Researcher: An arginine on one strand of the target, held between two antibody glutamates, marks this site. The target is a PPC domain-containing protein from Bdellovibrionota, possibly just one domain of it.

Target: MMQVQKGEKGWSVRLDIDEPLFGSLEKIAFENNWKSGFIWGLGALKNCELGFYHLHQKTYDRKMFKDEAELLALTGNLAMLEGKPFFHLHAVLGGSDFKCFGGHLFMADVAVTCELFFSEQNIPASRVDNPIIGLKHLDFCGIK

Starting antibody Fv: VH: DVQLQESGPGLVKPSQSLSLTCTVTGYVPPSIIEYNWIRQFPGNKLEWMGYIEPEGAKQYNPSLKSRISITRDTSKNQFFLQLNSVTTEDTATYYCAIIFGKDQYWGQGTLVTVSA VL: DIVLTQSPTIMSVSPGEKVTLTCSASSSVDDSYMYWYQQKPGSSPKVWIYSTSMLASGVPARFSGSGSGTSYSLTISSMEAEDAASYFCLQRSNGKSTFGGGTKLELK

Predicted starting complex, target first:
């Protein structure tokens, strides 16, 4: 159902209606041995769970948006979290009223199509604890 | 097939700390969203205690916030509950649970009795 | 803090009868984060309904969920013996969950 193609400058991905965004990306990353890189794209999503991180509480506000929305921009990265590929994604969505909303993306399903480009990075990347912010942040092992 | 097992002391003295381990075995899903602790009191009332996310963000029940800590050891597929300054009112069956997509997986529960 | 109230604490129902369990919230809750759990003696709770109306995997079609705002319900179209259990509602608001007090559903 989905289509994945390697090109000269990265990978092109089309996810199809009703496919789970994160589960599909994780499957693709496993099958193609993706370990680090950048991802961006557009399309339409539904069942989006968005978050806003409160630094001083060290907690996320989370909200589910069930309805279909235009995916105006998806940006993110892939790095290793505890030995497994982990996609850190943010989204800007457009409602049927043409108002925009967005945040950290925890979950989504494809509402119509989701069209993505992945650029592999040639350096190792992982997520490691940062106690100041209370989250695991991006770290580039082996750079030093 | 995912399995969760709670372990720890079944008896804790008042004013001490309650510490439990949840061990996740079998096929561990790559997209676990939350690692939760829930307890059930005598009389069957359920209380959500808190969770930790894979990236480290946490949420705690406000009634427990001054006493609770949830942490993970990813190298062993384990997560932990610490509840400080316990009283007899903390006697309950303690459950661990994980959320994966739309599914939830719960342990069998472990009884912890707080008494002198 | 949002309080969920389930009354009565115990409900007895004859086989084949329609059952409606209610859950009332002290203030409006997000129906995307409304859950029902079933628990039988000696077992952990199991998610039964999520997002107000979505049946969890393996839940019989005789179950349904509905509601909005402060009023939510779980319905069994025709009571069967295996449905005798305790049922708990749960809501999540800003990442914090609260359970209702539960209703024990018994077969007459």
């Amino acid at each position: 159902m989905m289509q994945v193609q390697k090109g000269e400058k990265g990978w092109s991905v089309r996810l199809d209606i009703d496919e789970p965004l994160f589960g599909s990306l994780e499957k693709i990353a496993f099958e193609n041995n993706w370990k680090s890189g950048f991802i961006w794209g557009l399309g339409a999503l539904k069942n989006c769970e968005l978050g806003f991180y409160h630094l001083h509480q060290k907690t996320y506000d989370r909200k589910m948006f069930k309805d279909e929305a235009e995916l105006l921009a998806l940006t993110g990265n892939l790095a290793m979290l505890e030995g497994k590929p982990f996609f850190h994604l943010h989204a800007v969505l457009g409602g049927s009223d043409f108002k925009c909303f967005g945040g950290h993306l925890f979950m989504a399903d494809v509402a119509v199509t989701c069209e993505l480009f992945f650029s592999e990075q040639n350096i190792p990347a992982s997520r490691v604890d940062n106690p100041i912010i209370g989250l695991k942040h991006l770290d580039f092992c082996g750079i030093k | 097939d995912v399995q969760l097992q709670e372990s720890g002391p079944g008896l804790v003295k008042p004013s001490q700390s309650l510490s439990l381990t949840c061990t996740v075995t079998g096929y561990v899903p790559p997209s676990i969203i939350e690692y939760n602790w829930i307890r059930q009191f005598p009389g069957n009332k359920l209380e959500w205690m808190g969770y930790i996310e894979p990236e480290g963000a946490k949420q705690y029940n406000p009634s427990l916030k001054s006493r609770i800590s949830i942490t993970r050891d990813t190298s062993k597929n384990q997560f932990f509950l610490q509840l400080n300054s316990v009283t007899t009112e903390d006697t309950a069956t303690y459950y661990c649970a994980i959320i994966f997509g739309k599914d939830q997986y719960w342990g069998q529960g472990t009884l912890v009795t707080v008494s002198a | 803090d949002i309080v969920l109230t389930q009354s009565p604490t115990i409900m007895s129902v004859s086989p084949g009868e329609k059952v409606t369990l209610t859950c009332s919230a002290s203030s409006s809750v997000d129906d995307s984060y409304m859950y029902w759990y079933q628990q039988k003696p000696g077992s952990s709770p199991k998610v039964w309904i999520y997002s107000t109306s979505m049946l969890a995997s393996g839940v019989p079609a005789r179950f349904s969920g509905s509601g909005s705002g402060t009023s939510y319900s779980l319905t069994i179209s025709s009571m069967e013996a295996e449905d005798a259990a305790s049922y708990f509602c749960l809501q999540r608001s800003n990442g914090k969950s609260t359970f209702g007090g539960g209703t024990k559903l018994e077969l007459k």

Modeller: That is Arg62. Every structure here, and every gain, loss or tie, is a computational estimate rather than a measurement. Binder residues carry HC or LC, for heavy or light chain, and unlabelled residues are the target's. Numbering is sequential along each chain. Each mutant is compared with the parent, the best design so far.

Researcher: Good or bad for binding: HC Y51R with LC S32T?

Modeller: Very bad, by prediction. In the parent, HC Tyr51 in CDR-H2 grazes Arg62, and LC Ser32 in CDR-L1 rests against Met64 and Lys66. The mutant has no reliable pose. Two arginines might repel, but either change could be responsible.

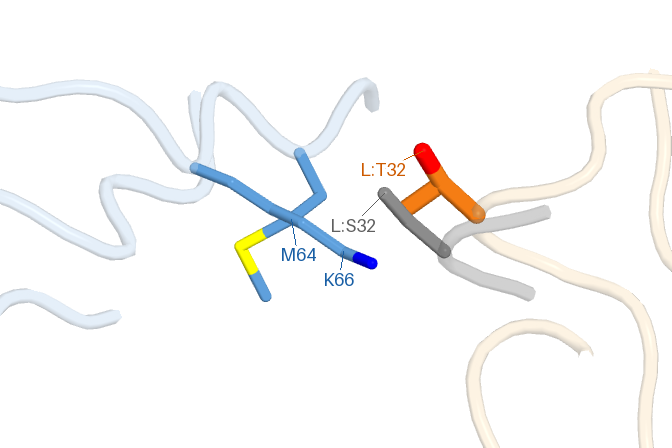
LC S32T near Met64 and Lys66, with the old side chain gray, the new one orange and target residues blue. In every panel, a dashed line is a polar contact in that particular model; a bond that most other predictions lack is treated as absent in the text.

Researcher: Does HC I32Q loosen the hold on the target?

Modeller: No, the predicted hold is firmer, and this becomes the parent. HC Ile32 in CDR-H1 has no steady partner, whereas the longer, polar glutamine reaches Met107. HC Gln59 also gains a hydrogen bond to the Tyr60 backbone. These gains apparently outweigh a lost salt bridge between HC Lys102 and Asp109.

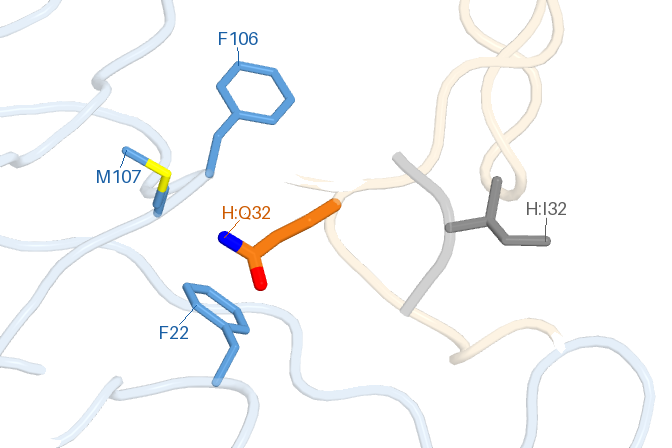
HC I32Q near Phe22, Phe106 and Met107, with the old binder overlaid on the new pose.

Researcher: Does HC A57R disrupt association?

Modeller: Yes, severely, in the prediction. HC Ala57 in CDR-H2 sits against Tyr60, and with arginine there no dependable pose emerges. A long, charged side chain probably cannot fit where a methyl group does.

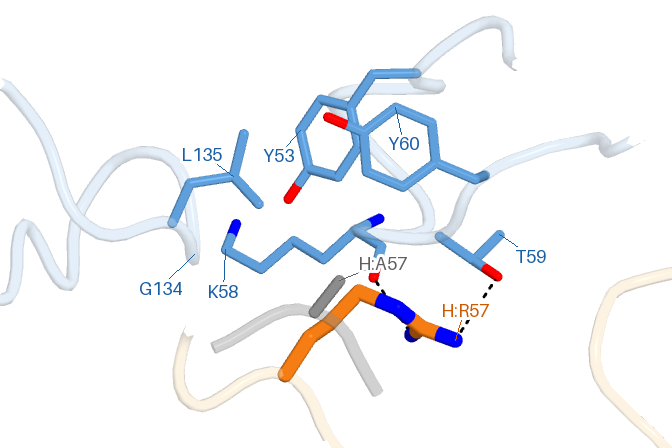
HC A57R amid Tyr53, Lys58, Thr59, Tyr60, Gly134 and Leu135.

Researcher: What does LC R92S do to binding?

Modeller: Nothing, as predicted here. Serine removes a positive charge in CDR-L3 close to Arg62 and makes no steady contact, while LC Asn94 gains a hydrogen bond to the Arg62 backbone. The like-charge pairing seems to cost little, and the parent stays.

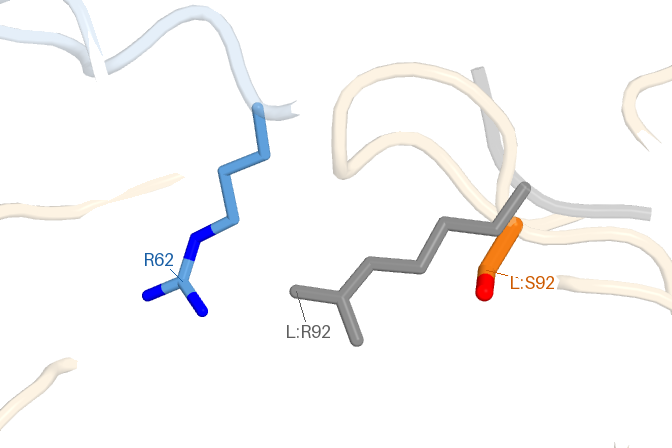
LC R92S beside Arg62.

Researcher: Is the HC S31D mutant a stronger binder?

Modeller: No, it is predicted to be weaker. HC Ser31 touches Phe22 and hydrogen-bonds to Glu26, both on a helix. Aspartate touches Phe22, Glu26 and Phe86, but trades that bond for a negative charge beside Glu26, the likely cost.

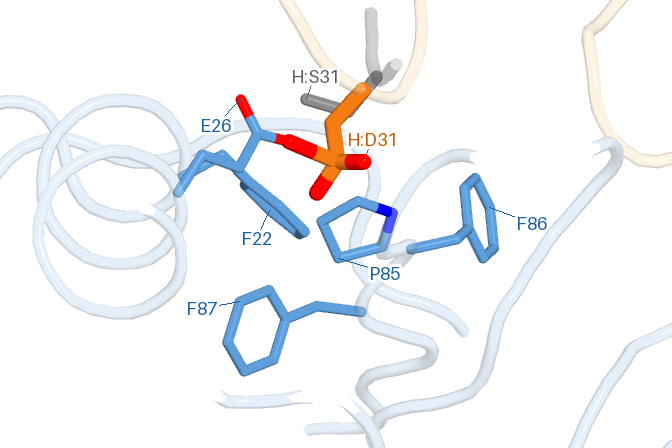
HC S31D near Phe22, Glu26, Pro85, Phe86 and Phe87.

Researcher: Good or bad: HC E34Q with LC S32D?

Modeller: Bad, according to the model. Neutral glutamine gives up the salt bridge from HC Glu34 in CDR-H1 to Arg62. LC Asp32 forms one with Lys66, but LC Asp31 loses its own. Although LC Asp30 also picks up Lys63, these pairings apparently fail to compensate.

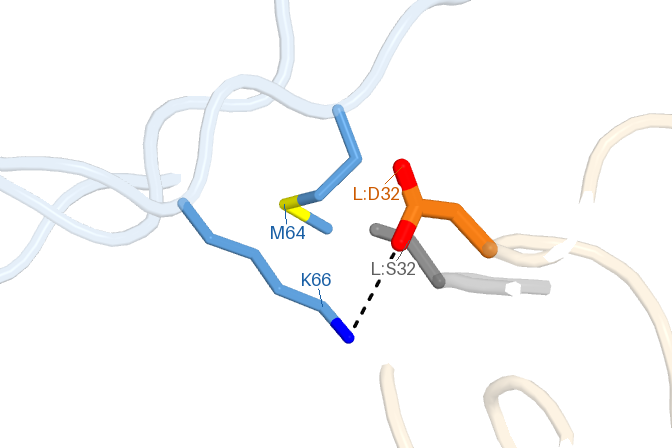
LC S32D beside Met64 and Lys66.

Researcher: Do HC E55L and HC F100Y reduce the hold?

Modeller: No, the computed hold tightens, and both carry forward. Leucine in CDR-H2 surrenders a salt bridge with Arg127 but lies against both it and Phe86, keeping the backbone hydrogen bond to Lys136. In CDR-H3, tyrosine hydrogen-bonds to Glu26, where phenylalanine has no steady contact. HC Ser31 and HC Gln32 also gain bonds to the target's backbone. Nonpolar packing and the added hydroxyl may both help, but their shares are unknown.

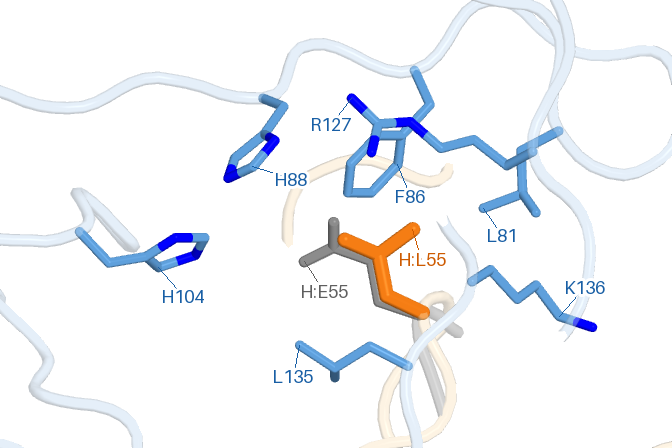
HC E55L amid Leu81, Phe86, His88, His104, Arg127, Leu135 and Lys136.

Researcher: Do HC S31Y and HC L55Y disrupt association?

Modeller: Yes, predicted association suffers. HC Tyr55 reaches further than leucine, adding Tyr60, His104, Leu135 and a hydrogen bond to His88. HC Tyr31 still bonds to Glu26 but lacks the serine's bond to the Phe87 backbone, and HC Gln32 loses its bond to the Phe106 backbone. The extra bulk may unseat CDR-H1.

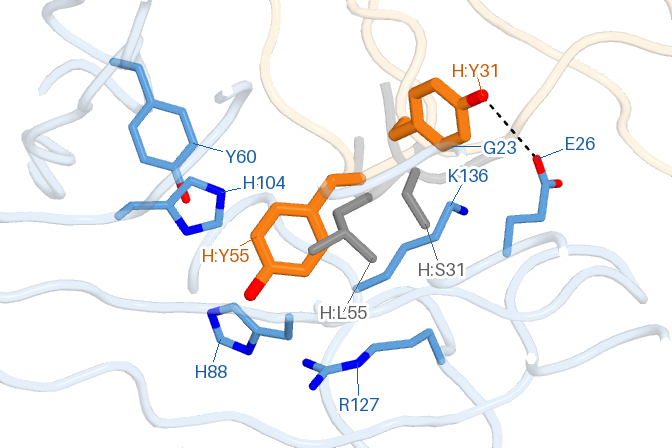
HC L55Y and HC S31Y with Gly23, Glu26, Tyr60, His88, His104, Arg127 and Lys136.

Researcher: A verdict on the effect of HC Y51N with HC P54K?

Modeller: Decline, computationally. Asparagine loses the tyrosine's faint touch on Arg62. In the same loop, HC Pro54 lies against Phe86, while lysine meets Leu81 instead. HC Pro30 also leaves Phe86, so reduced cover of that ring may contribute.

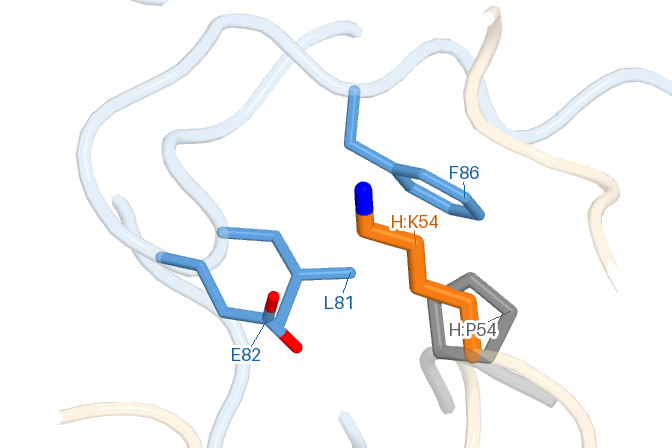
HC P54K near Leu81, Glu82 and Phe86.

Researcher: Do HC Q59V and HC Y100H make a stronger binder?

Modeller: No, a weaker one is expected. HC Gln59 in CDR-H2 leans on Thr59 and bonds to the Tyr60 backbone, whereas valine only brushes Thr59. Histidine loses the bond from HC Tyr100 to Glu26. Both replacements may be too short, and valine's side chain cannot hydrogen-bond.

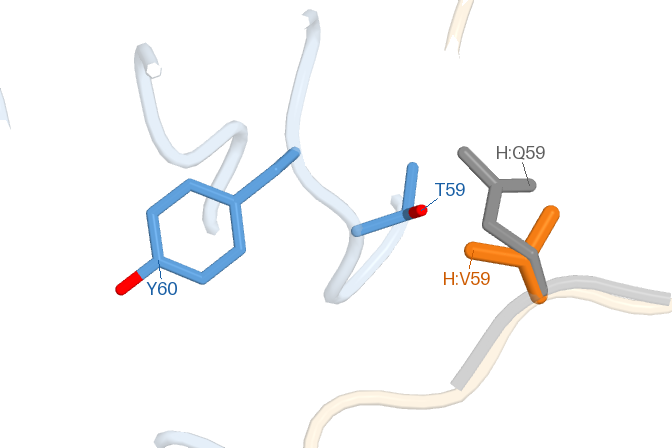
HC Q59V beside Thr59 and Tyr60.

Researcher: Good or bad: HC G101V with LC Y33K?

Modeller: The prediction is bad. HC Gly101 in CDR-H3 skims Met107, and valine finds no steady partner. LC Tyr33 in CDR-L1 lies against Glu49, Lys63 and Met64, hydrogen-bonding to Glu49 and the Met64 backbone. Lysine offers only a salt bridge to Glu49, probably a poor exchange.

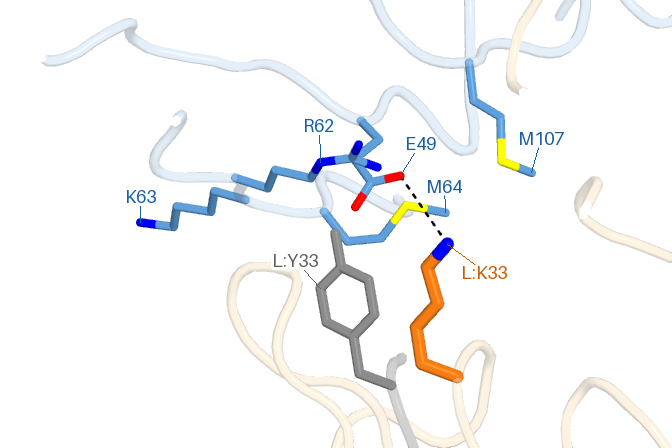
LC Y33K near Glu49, Arg62, Lys63, Met64 and Met107.

Researcher: Does HC E34D weaken the hold?

Modeller: No, the modelled hold is about the same. The shorter acid keeps the salt bridge to Arg62, though nearby CDR-H1 contacts shift. Charge seems to matter more than length here. The parent keeps glutamate.

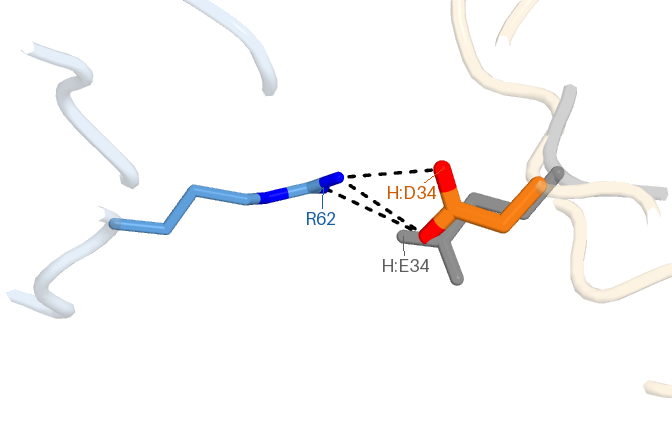
HC E34D beside Arg62.

Researcher: Does HC P30A disrupt association?

Modeller: No, predicted association is essentially unaffected. Alanine touches Lys84 and Phe86 as proline does, and a few contacts lost elsewhere seem to matter little. The proline ring looks dispensable, but the parent stands.

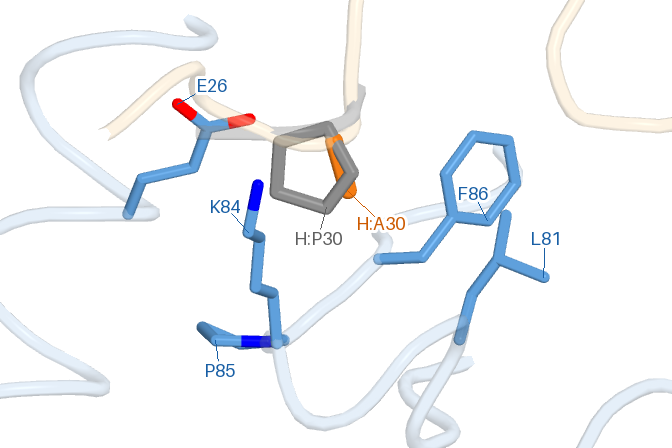
HC P30A near Glu26, Leu81, Lys84, Pro85 and Phe86.

Researcher: The consequence of HC Y51W?

Modeller: Decline, the model says. Tryptophan brushes Thr59 instead of Arg62, and HC Glu53 loses both its salt bridge to Arg62 and its contact with Phe106. Tyrosine may support its neighbours' positions despite hardly meeting the target, which would also fit the arginine and asparagine mutants.

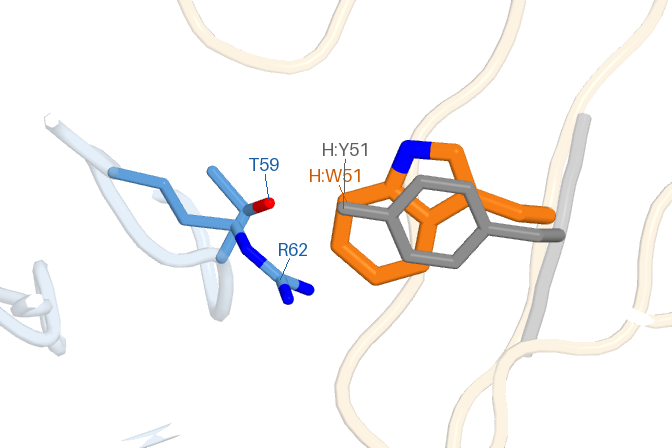
HC Y51W near Thr59 and Arg62.

Researcher: Is the mutant with HC P29T and LC Y33S stronger?

Modeller: No, its computed binding is weaker. Threonine in CDR-H1 only grazes Glu26, which proline rests against. Serine keeps none of the LC Tyr33 contacts, though LC Arg92 now pairs with Glu49. Losing that ring is again a plausible cause, but again it is not isolated.

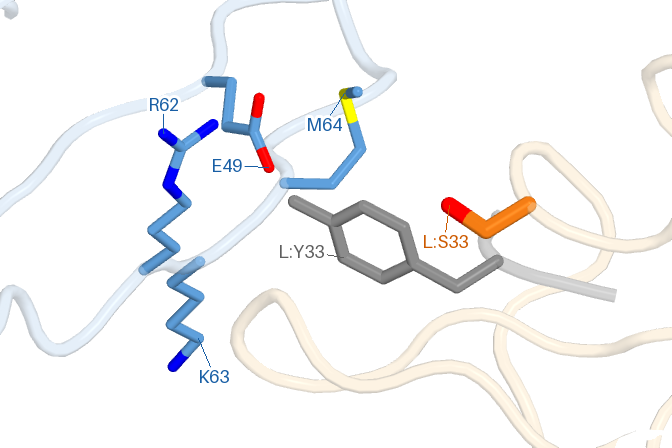
LC Y33S near Glu49, Arg62, Lys63 and Met64.

Researcher: Good or bad: HC P29I with HC G101Y?

Modeller: Good, in the prediction, and both are kept. Isoleucine only skims Gly23 and Glu26, while tyrosine spans Met64 and Met107, a reach that glycine and valine lack. CDR-H1 resettles too: HC Pro30 moves onto Phe22, and HC Gln32 meets Phe86 and bonds to the Phe87 backbone. Aromatic packing on methionines is an attractive explanation, though neither change can claim the credit alone.

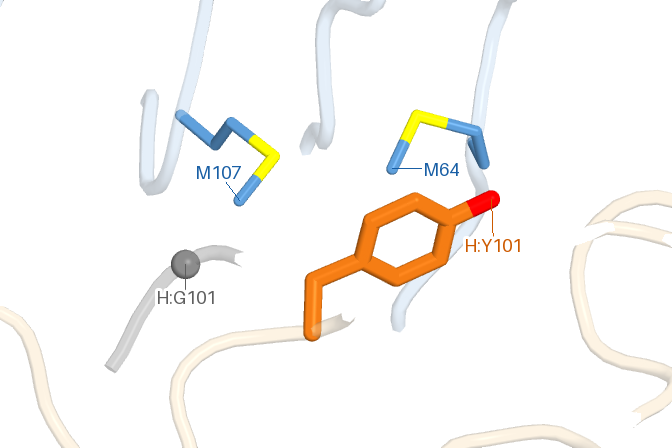
HC G101Y beside Met64 and Met107, with the old binder overlaid on the new pose.

Researcher: Which design is best overall?

Modeller: That last mutant, carrying HC P29I, I32Q, E55L, F100Y and G101Y. It is predicted to bind far better than the start, with a confidently modelled interface.

Final design: VH: DVQLQESGPGLVKPSQSLSLTCTVTGYVIPSQIEYNWIRQFPGNKLEWMGYIEPLGAKQYNPSLKSRISITRDTSKNQFFLQLNSVTTEDTATYYCAIIYYKDQYWGQGTLVTVSA VL: DIVLTQSPTIMSVSPGEKVTLTCSASSSVDDSYMYWYQQKPGSSPKVWIYSTSMLASGVPARFSGSGSGTSYSLTISSMEAEDAASYFCLQRSNGKSTFGGGTKLELK

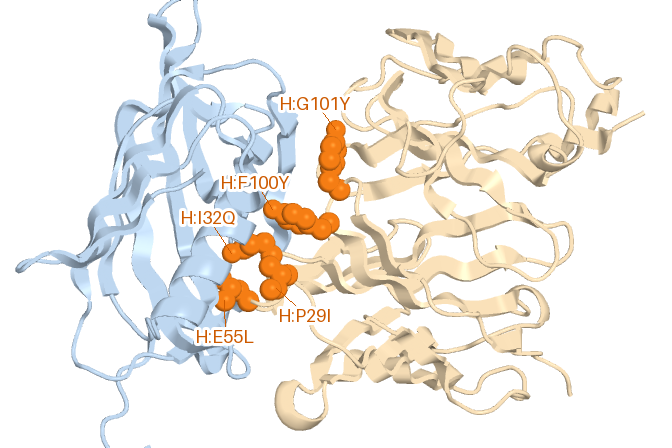
The whole final complex, target pale blue and binder pale orange, with side chains that differ from the start as orange spheres.

Researcher: What does this target want from a binder?

Modeller: The predictions favor acids at HC 34 and HC 53 around Arg62, and an acid at LC 31 for Lys66. They favor a small hydrogen-bonding serine at HC 31 facing Glu26, glutamines at HC 32 and HC 59 reaching the target's backbone, and alanine at HC 57 against Tyr60. HC Tyr51 appears to support this arrangement.

With less certainty, since the evidence comes from paired changes, they favor HC Pro54 and HC Leu55 over Phe86, and tyrosines at HC 100, HC 101 and LC 33 around Met107 and Met64. In the final design, HC Tyr100 bonds to the Phe106 backbone rather than Glu26.

HC 30 and LC 92 look tolerant. The predictions disfavor an acid at HC 31, arginine at HC 57, tryptophan at HC 51, and tyrosines placed together at HC 31 and HC 55.